The starting design is a 120-residue nanobody (VHH) with no reliably predicted seat on its target, an ANR family transcriptional regulator. All structures and changes in binding here are computed, not measured in the lab.

Target sequence: MPESSYYMKLAEKASESEQLSEFGVAAEQWFQASEVALSKDNRYWAIYRNQYCQQQLASLLKEECEHDNA

Starting nanobody: QLQLVESGGGLVQPGGSLRLSCAASGFTISQNYMAWVRQPHGKGLEYIATIFKIGTLAYYSDSVKGRFTISRDNAKNTLYLQMNSLKPEDTAMYYCARLDFNSSRFSLYKGQGTQVTVSS

Computed backbone of the complex, before any changes:
Amino acid sequence: MPESSYYMKLAEKASESEQLSEFGVAAEQWFQASEVALSKDNRYWAIYRNQYCQQQLASLLKEECEHDNA
Amino acid sequence: QLQLVESGGGLVQPGGSLRLSCAASGFTISQNYMAWVRQPHGKGLEYIATIFKIGTLAYYSDSVKGRFTISRDNAKNTLYLQMNSLKPEDTAMYYCARLDFNSSRFSLYKGQGTQVTVSS
Repeated sequence: MPESSYYMKLAEKASESEQLSEFGVAAEQWFQASEVALSKDNRYWAIYRNQYCQQQLASLLKEECEHDNA
Repeated sequence: QLQLVESGGGLVQPGGSLRLSCAASGFTISQNYMAWVRQPHGKGLEYIATIFKIGTLAYYSDSVKGRFTISRDNAKNTLYLQMNSLKPEDTAMYYCARLDFNSSRFSLYKGQGTQVTVSS
């Protein structure tokens, strides 16, 4: 059996959150998906998306700090 | 009501270490994205680190990566920043903050700050 429905549900939610630019929520959902992935490819993908979402949230935070500096 | 109180700042020599604490009241830190930011004298705010609701997820700015560690104690509702290998350029007022996310923008709710001074 290649992958579980539990992983697929979590990854679908993570993708939806990411599309809405809810990067904090998406990062946590991708992390949770990576913890339950059965397939190595899916685990690697979820880890990669988690890191991407973390970077996107950090970029928004940097912009907020730079805005306050103006 | 809502309150963030930073402590643990002080004077330290280059290469030294400090551990900052941030006591939160009026809300639960484990249900929020929490961050540390700093402001060097006469300069603007600089982002340092974020801890996610899943407390093992953290992200760091390049200026502190590898030297600083953000953590929290959920039972004490307290956020921490462990600062190692301190440099004079780390001298700043340090604030803990809650990220208040609204639509595609967010703002920071900051405490009063604690001063860290790194000098030889």

Residues are numbered sequentially along each chain, not by an antibody scheme. Each design is built on, and compared with, the best so far, called the incumbent.

Introduce Ser107Arg in CDR3, the binder's third binding loop, and what you get is no real shift in predicted binding. A small hydroxyl side chain becomes long and positive, but the complex is uncertain with either, leaving no contacts to interpret. Ser107 stays.

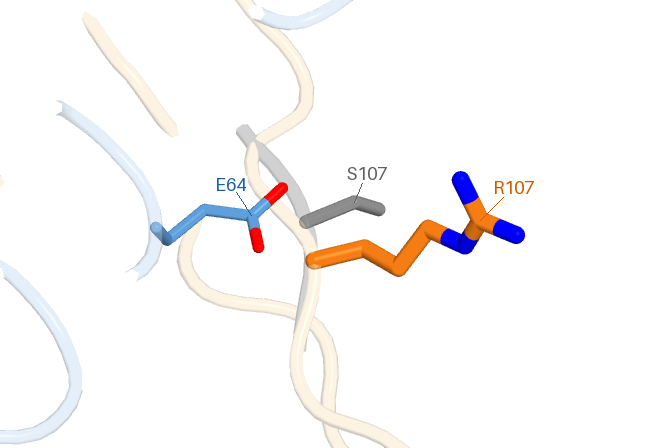
Ser107Arg beside target Glu64, with the old side chain gray, the new one orange and target residues blue. Here and below, any dashes link polar atoms that lie close in one sampled model; the discussion ignores those that don't recur across predictions.

For Tyr33Glu, in CDR1, the computed binding call is essentially unchanged. Trading an aromatic ring for a carboxylate still leaves the nanobody without a settled position, and the starting design remains the incumbent.

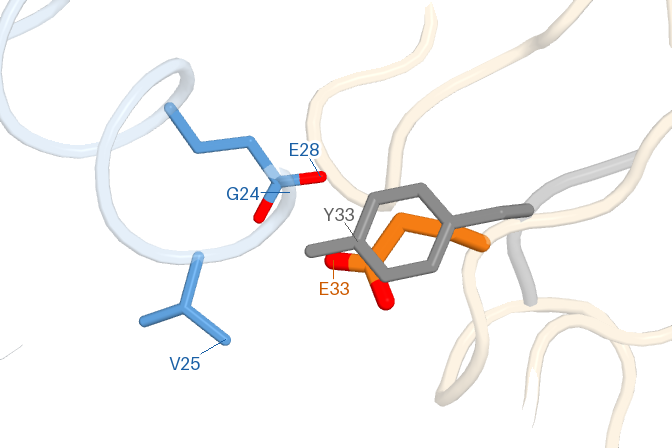
Tyr33Glu with target Gly24, Val25 and Glu28.

Relative to the incumbent, Ile54Ser in CDR2 is predicted to disfavor complex formation. Losing a branched hydrocarbon may remove useful nonpolar surface, though neither version docks clearly enough to show it. Ile54 stays.

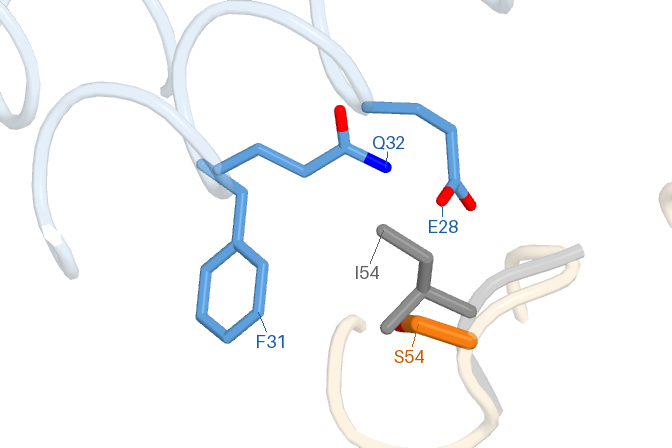
Ile54Ser with target Glu28, Phe31 and Gln32.

Predicted affinity after Phe52Leu, also in CDR2, stands above that of the incumbent. A defined pose now appears, with binder Leu52 resting against target Glu28 and Gln54, helical residues far apart in sequence. Leucine is still hydrophobic, and perhaps fits where the larger, rigid ring cannot. The substitution is carried forward.

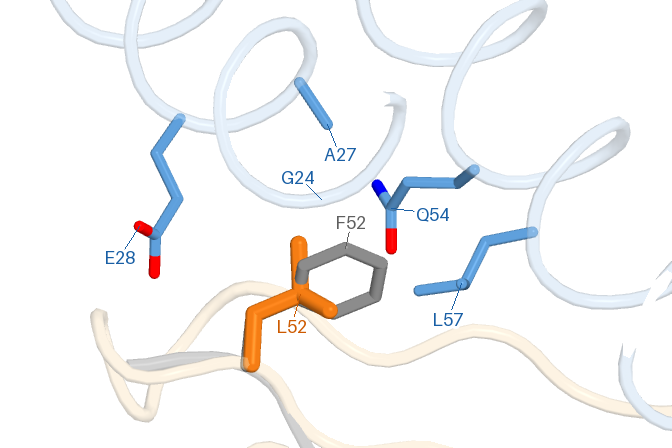
Phe52Leu with target Gly24, Ala27, Glu28, Gln54 and Leu57.

Benchmarked against the incumbent, Ala58Thr, at the end of CDR2, ranks far higher for predicted binding. Alanine and threonine both only graze target Gln54, so the contacts do not explain the gain. A beta-branched residue might steady the binder's strand here. Thr58 joins Leu52 in the incumbent.

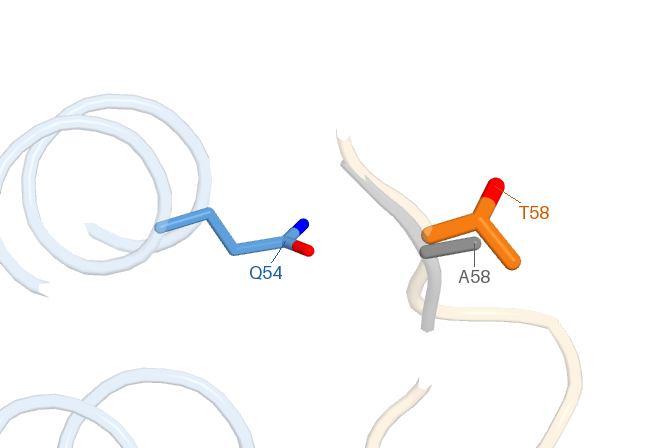
Ala58Thr beside target Gln54.

The prediction for Tyr33Asn together with Phe106Val in CDR3 is a large setback. In the incumbent, binder Tyr33 lies against target Gly24 and hydrogen-bonds to the backbone of Val25, while binder Phe106 covers target Leu60, Leu61 and Glu64. With both rings gone, the pose becomes uncertain. Valine may be too short to cover that largely nonpolar helical patch, but the two effects cannot be separated. Neither substitution is kept.

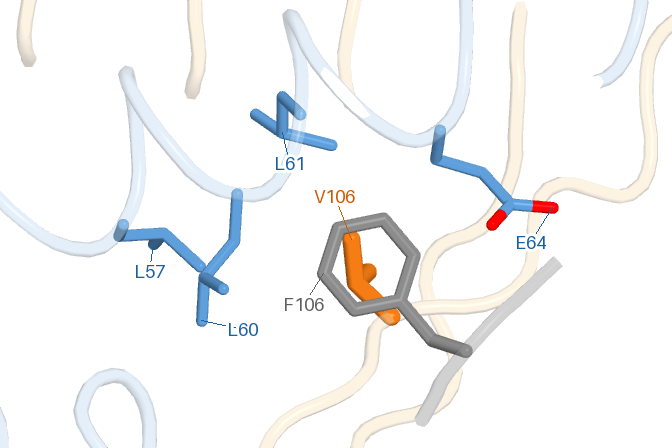
Phe106Val with target Leu57, Leu60, Leu61 and Glu64.

Introduce Lys53Arg in CDR2 and modelled binding hardly moves. Binder Lys53 already packs against target Glu28 and hydrogen-bonds to it through the backbone. Arginine keeps both contacts and adds a salt bridge, whose benefit may be offset by the cost of stripping water from the charges. Lys53 stays.

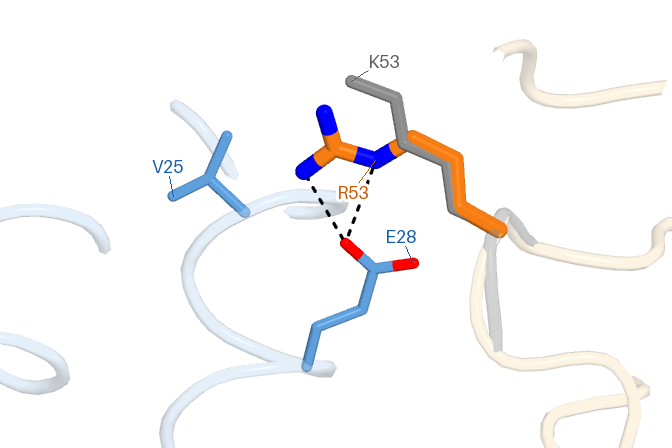
Lys53Arg with target Val25 and Glu28.

For Leu57Ile with Tyr59Phe, in and just after CDR2, computed binding is much weakened. Beforehand, binder Leu57 leans on target Glu28 and Phe31, and binder Tyr59 on target Gln54, Gln55 and Ala58. Afterward, no dependable pose remains. Moving a branch point and removing a hydroxyl look conservative, yet together they seem to spoil a close fit. The pair is dropped.

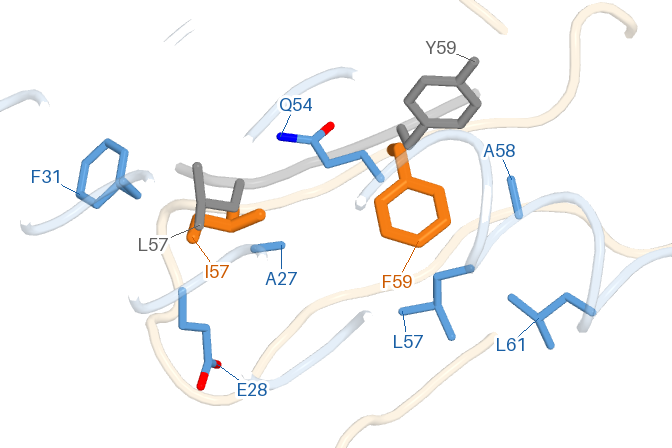
Leu57Ile and Tyr59Phe with target residues including Glu28, Phe31, Gln54 and Ala58.

Relative to the incumbent, Ser104Gly in CDR3 seems to leave predicted complex formation unaffected. Neither residue makes a lasting contact with the target, which is consistent with the hydroxyl contributing little in this pose. Ser104 stays.

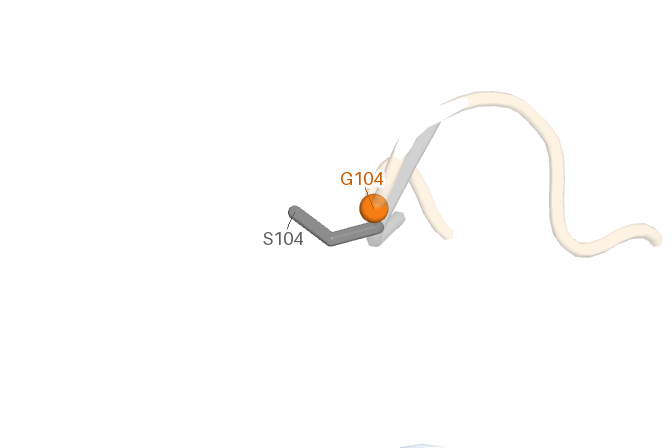
Ser104Gly, with no target residue near enough to draw.

Expected affinity after Leu99Ile, early in CDR3, stands about level with the incumbent's. Leucine only brushes target Leu57 and Leu61, whereas isoleucine packs against Leu61. Binder Thr50 also gains contact with target Leu61, and binder Phe106 with target Leu57. The extra packing brings no clear advantage, and Leu99 stays.

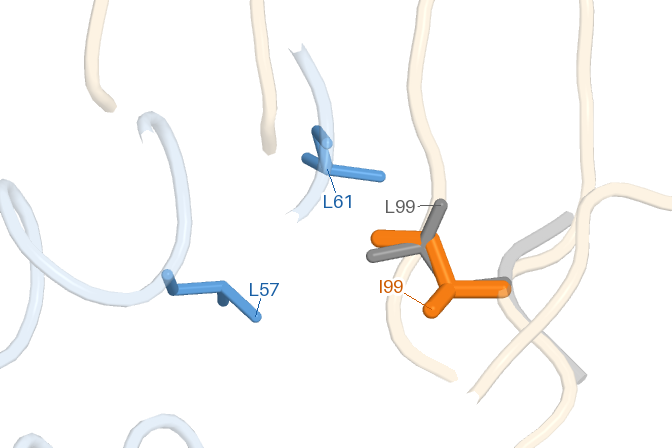
Leu99Ile with target Leu57 and Leu61.

Set against the incumbent, the design with Tyr33Leu and Tyr59Phe ranks far lower for predicted binding. Binder Leu33 loses the tyrosine's hydrogen bond and merely skims target Gly24 and Glu28. Binder Phe59 still meets target Gln54 and Ala58 but exchanges Gln55 for Leu57. Elsewhere, binder Ile54 reaches target Gln32, and binder Leu52 leaves target Gln54. Both designs containing Tyr59Phe fare badly, suggesting that the hydroxyl suits this glutamine-lined surface, though neither isolates it. The pair is discarded.

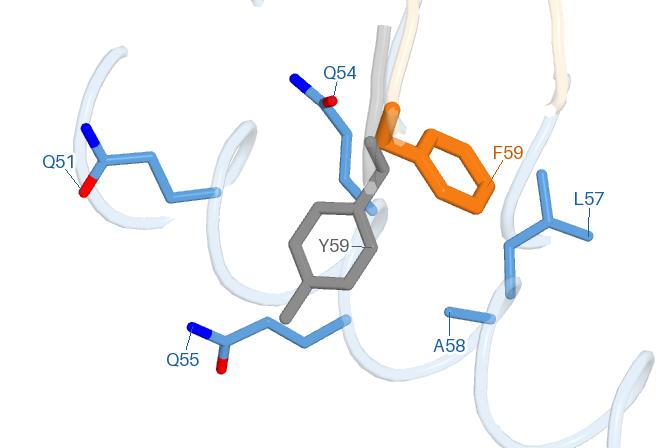
Tyr59Phe with target Gln51, Gln54, Gln55, Leu57 and Ala58.

For Tyr33Ala with Phe101Glu in CDR3, the computed verdict is an improvement. Ala33 gives up the tyrosine's contacts. Binder Phe101 had no steady partner, but Glu101 packs against target Gly24 and forms a backbone-to-backbone hydrogen bond with it, despite lying near the like charge of target Glu28.

The rest of CDR3 adjusts. Binder Ser104 hydrogen-bonds to the backbone of target Ser21, binder Phe106 gains a backbone hydrogen bond to target Glu64, and binder Leu99 settles on target Leu61. Binder Leu52, Phe106 and Leu108 lose packing against target Gln54, Leu60 and Leu61, respectively. Shrinking residue 33 may let CDR3 take its place at the target, but the credit belongs to the pair, and both are carried forward.

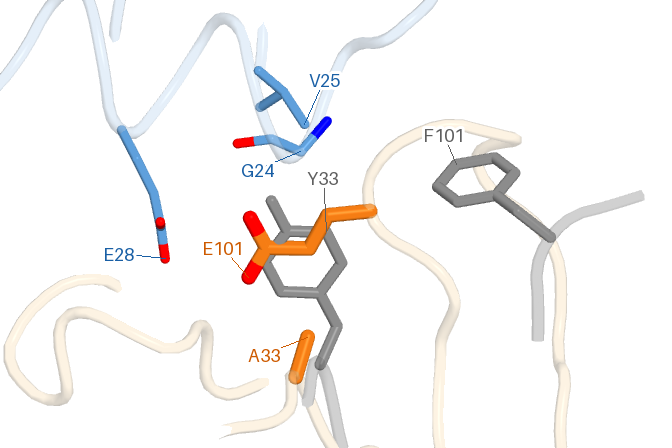
Phe101Glu and Tyr33Ala with target Gly24, Val25 and Glu28, the old binder laid onto the new pose.

Introduce Leu57Ile with Phe106Leu and you get a steep decline in predicted binding. Binder Ile57 keeps target Glu28 and Phe31 and adds Gln54. Binder Phe106 had covered target Leu61, Glu64 and Cys65; its replacement sits on target Leu57, Leu60 and Leu61, without the backbone hydrogen bond to Glu64. Binder Ser104 also loses its bond to target Ser21. New contacts from binder Leu52 and Glu101 around target Phe23 and Gly24 apparently do not compensate. Either substitution could be responsible, and both are dropped.

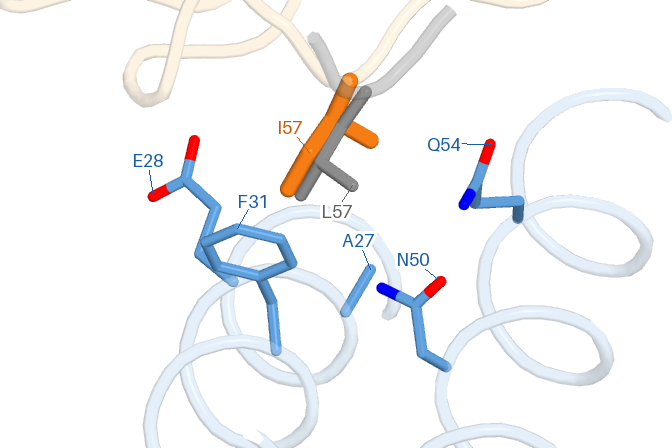
Leu57Ile with target Ala27, Glu28, Phe31, Asn50 and Gln54.

For Ser103Gly in CDR3, the computed call is greatly weakened binding. Serine has no steady target contact, while glycine lightly touches target Leu20, Ser21 and Glu22. Binder Glu101 trades its packing on target Gly24 for hydrogen bonds to the Phe23 and Gly24 backbone, and no longer lies near Glu28. Binder Leu99 loses its packing on target Leu61, while binder Phe106 gains target Leu57. These mixed changes do not readily explain so large a loss; glycine may make the loop too flexible. Ser103 stays.

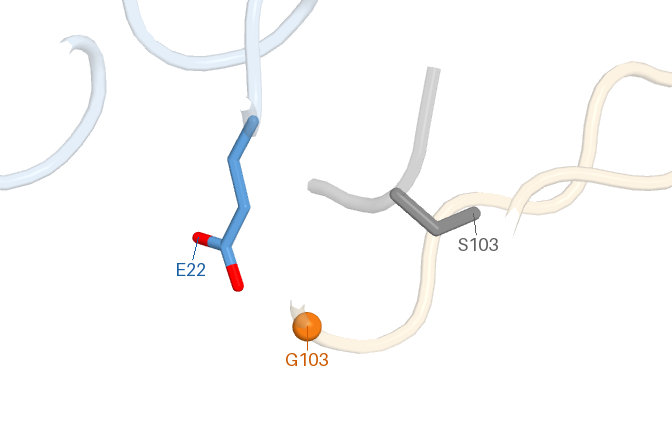
Ser103Gly near target Glu22, the old binder laid onto the new pose.

Relative to the incumbent, Thr56Ser in CDR2 is predicted to leave complex formation much the same. Both residues make only glancing contact with target Phe31, so the lost methyl group probably does little. Thr56 stays.

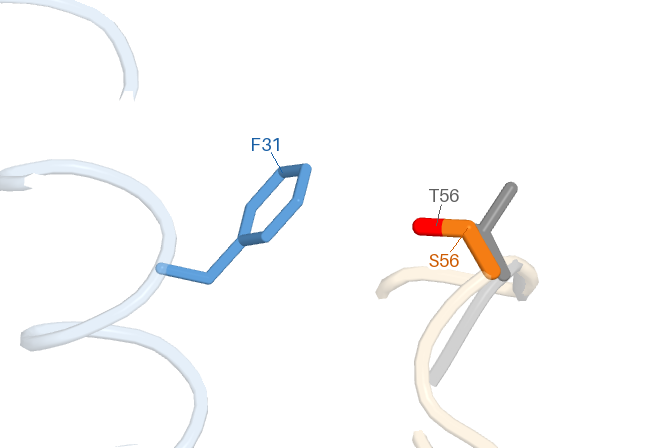
Thr56Ser beside target Phe31.

Modelled affinity after Lys53Arg, now alongside Ala33 and Glu101, stands roughly level with the incumbent's. Arginine again preserves the packing and backbone hydrogen bond with target Glu28, and again adds a salt bridge without evident benefit. Lysine is retained.

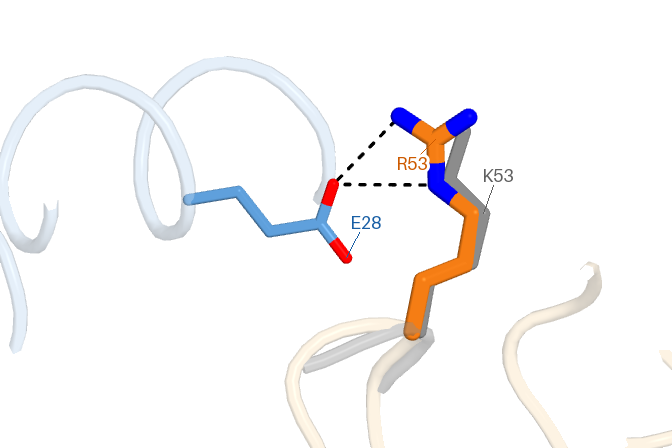
Lys53Arg beside target Glu28.

The best design overall carries Tyr33Ala, Phe52Leu, Ala58Thr and Phe101Glu. It is predicted to bind far better than the start, through a confidently modelled interface.

Final sequence: QLQLVESGGGLVQPGGSLRLSCAASGFTISQNAMAWVRQPHGKGLEYIATILKIGTLTYYSDSVKGRFTISRDNAKNTLYLQMNSLKPEDTAMYYCARLDENSSRFSLYKGQGTQVTVSS

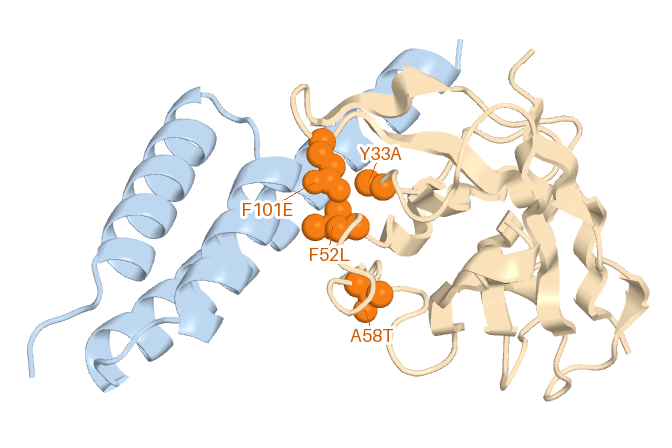
The final complex, with the target pale blue, the binder pale orange and the side chains that differ from the start as orange spheres.

On this mostly helical site, the predictions favor close packing supported by backbone hydrogen bonds. Around target Glu28 and Phe31, that means aliphatic side chains at binder positions 52, 54 and 57, with leucine preferred over phenylalanine at 52. Lysine and arginine serve equally at 53, and threonine is strongly preferred over alanine at 58 despite scant contact.

Along the target's helical stretch from Gln54 to Asn69, the binder's aromatic Tyr47, Tyr59, Phe106 and Tyr109 carry the interface with its Leu45 and Leu99, although positions 45, 47 and 109 are never varied. Near target Ser21 to Gly24, the predictions favor binder Glu101 and Ser104 hydrogen-bonding to the target backbone, with Glu101 accompanied by a small Ala33.

They argue against serine at binder position 54, glycine at 103, and the tested pairs that alter binder Leu57, Tyr59 or Phe106, however conservative those look. An added salt bridge or extra packing is not enough, by itself, to raise predicted binding.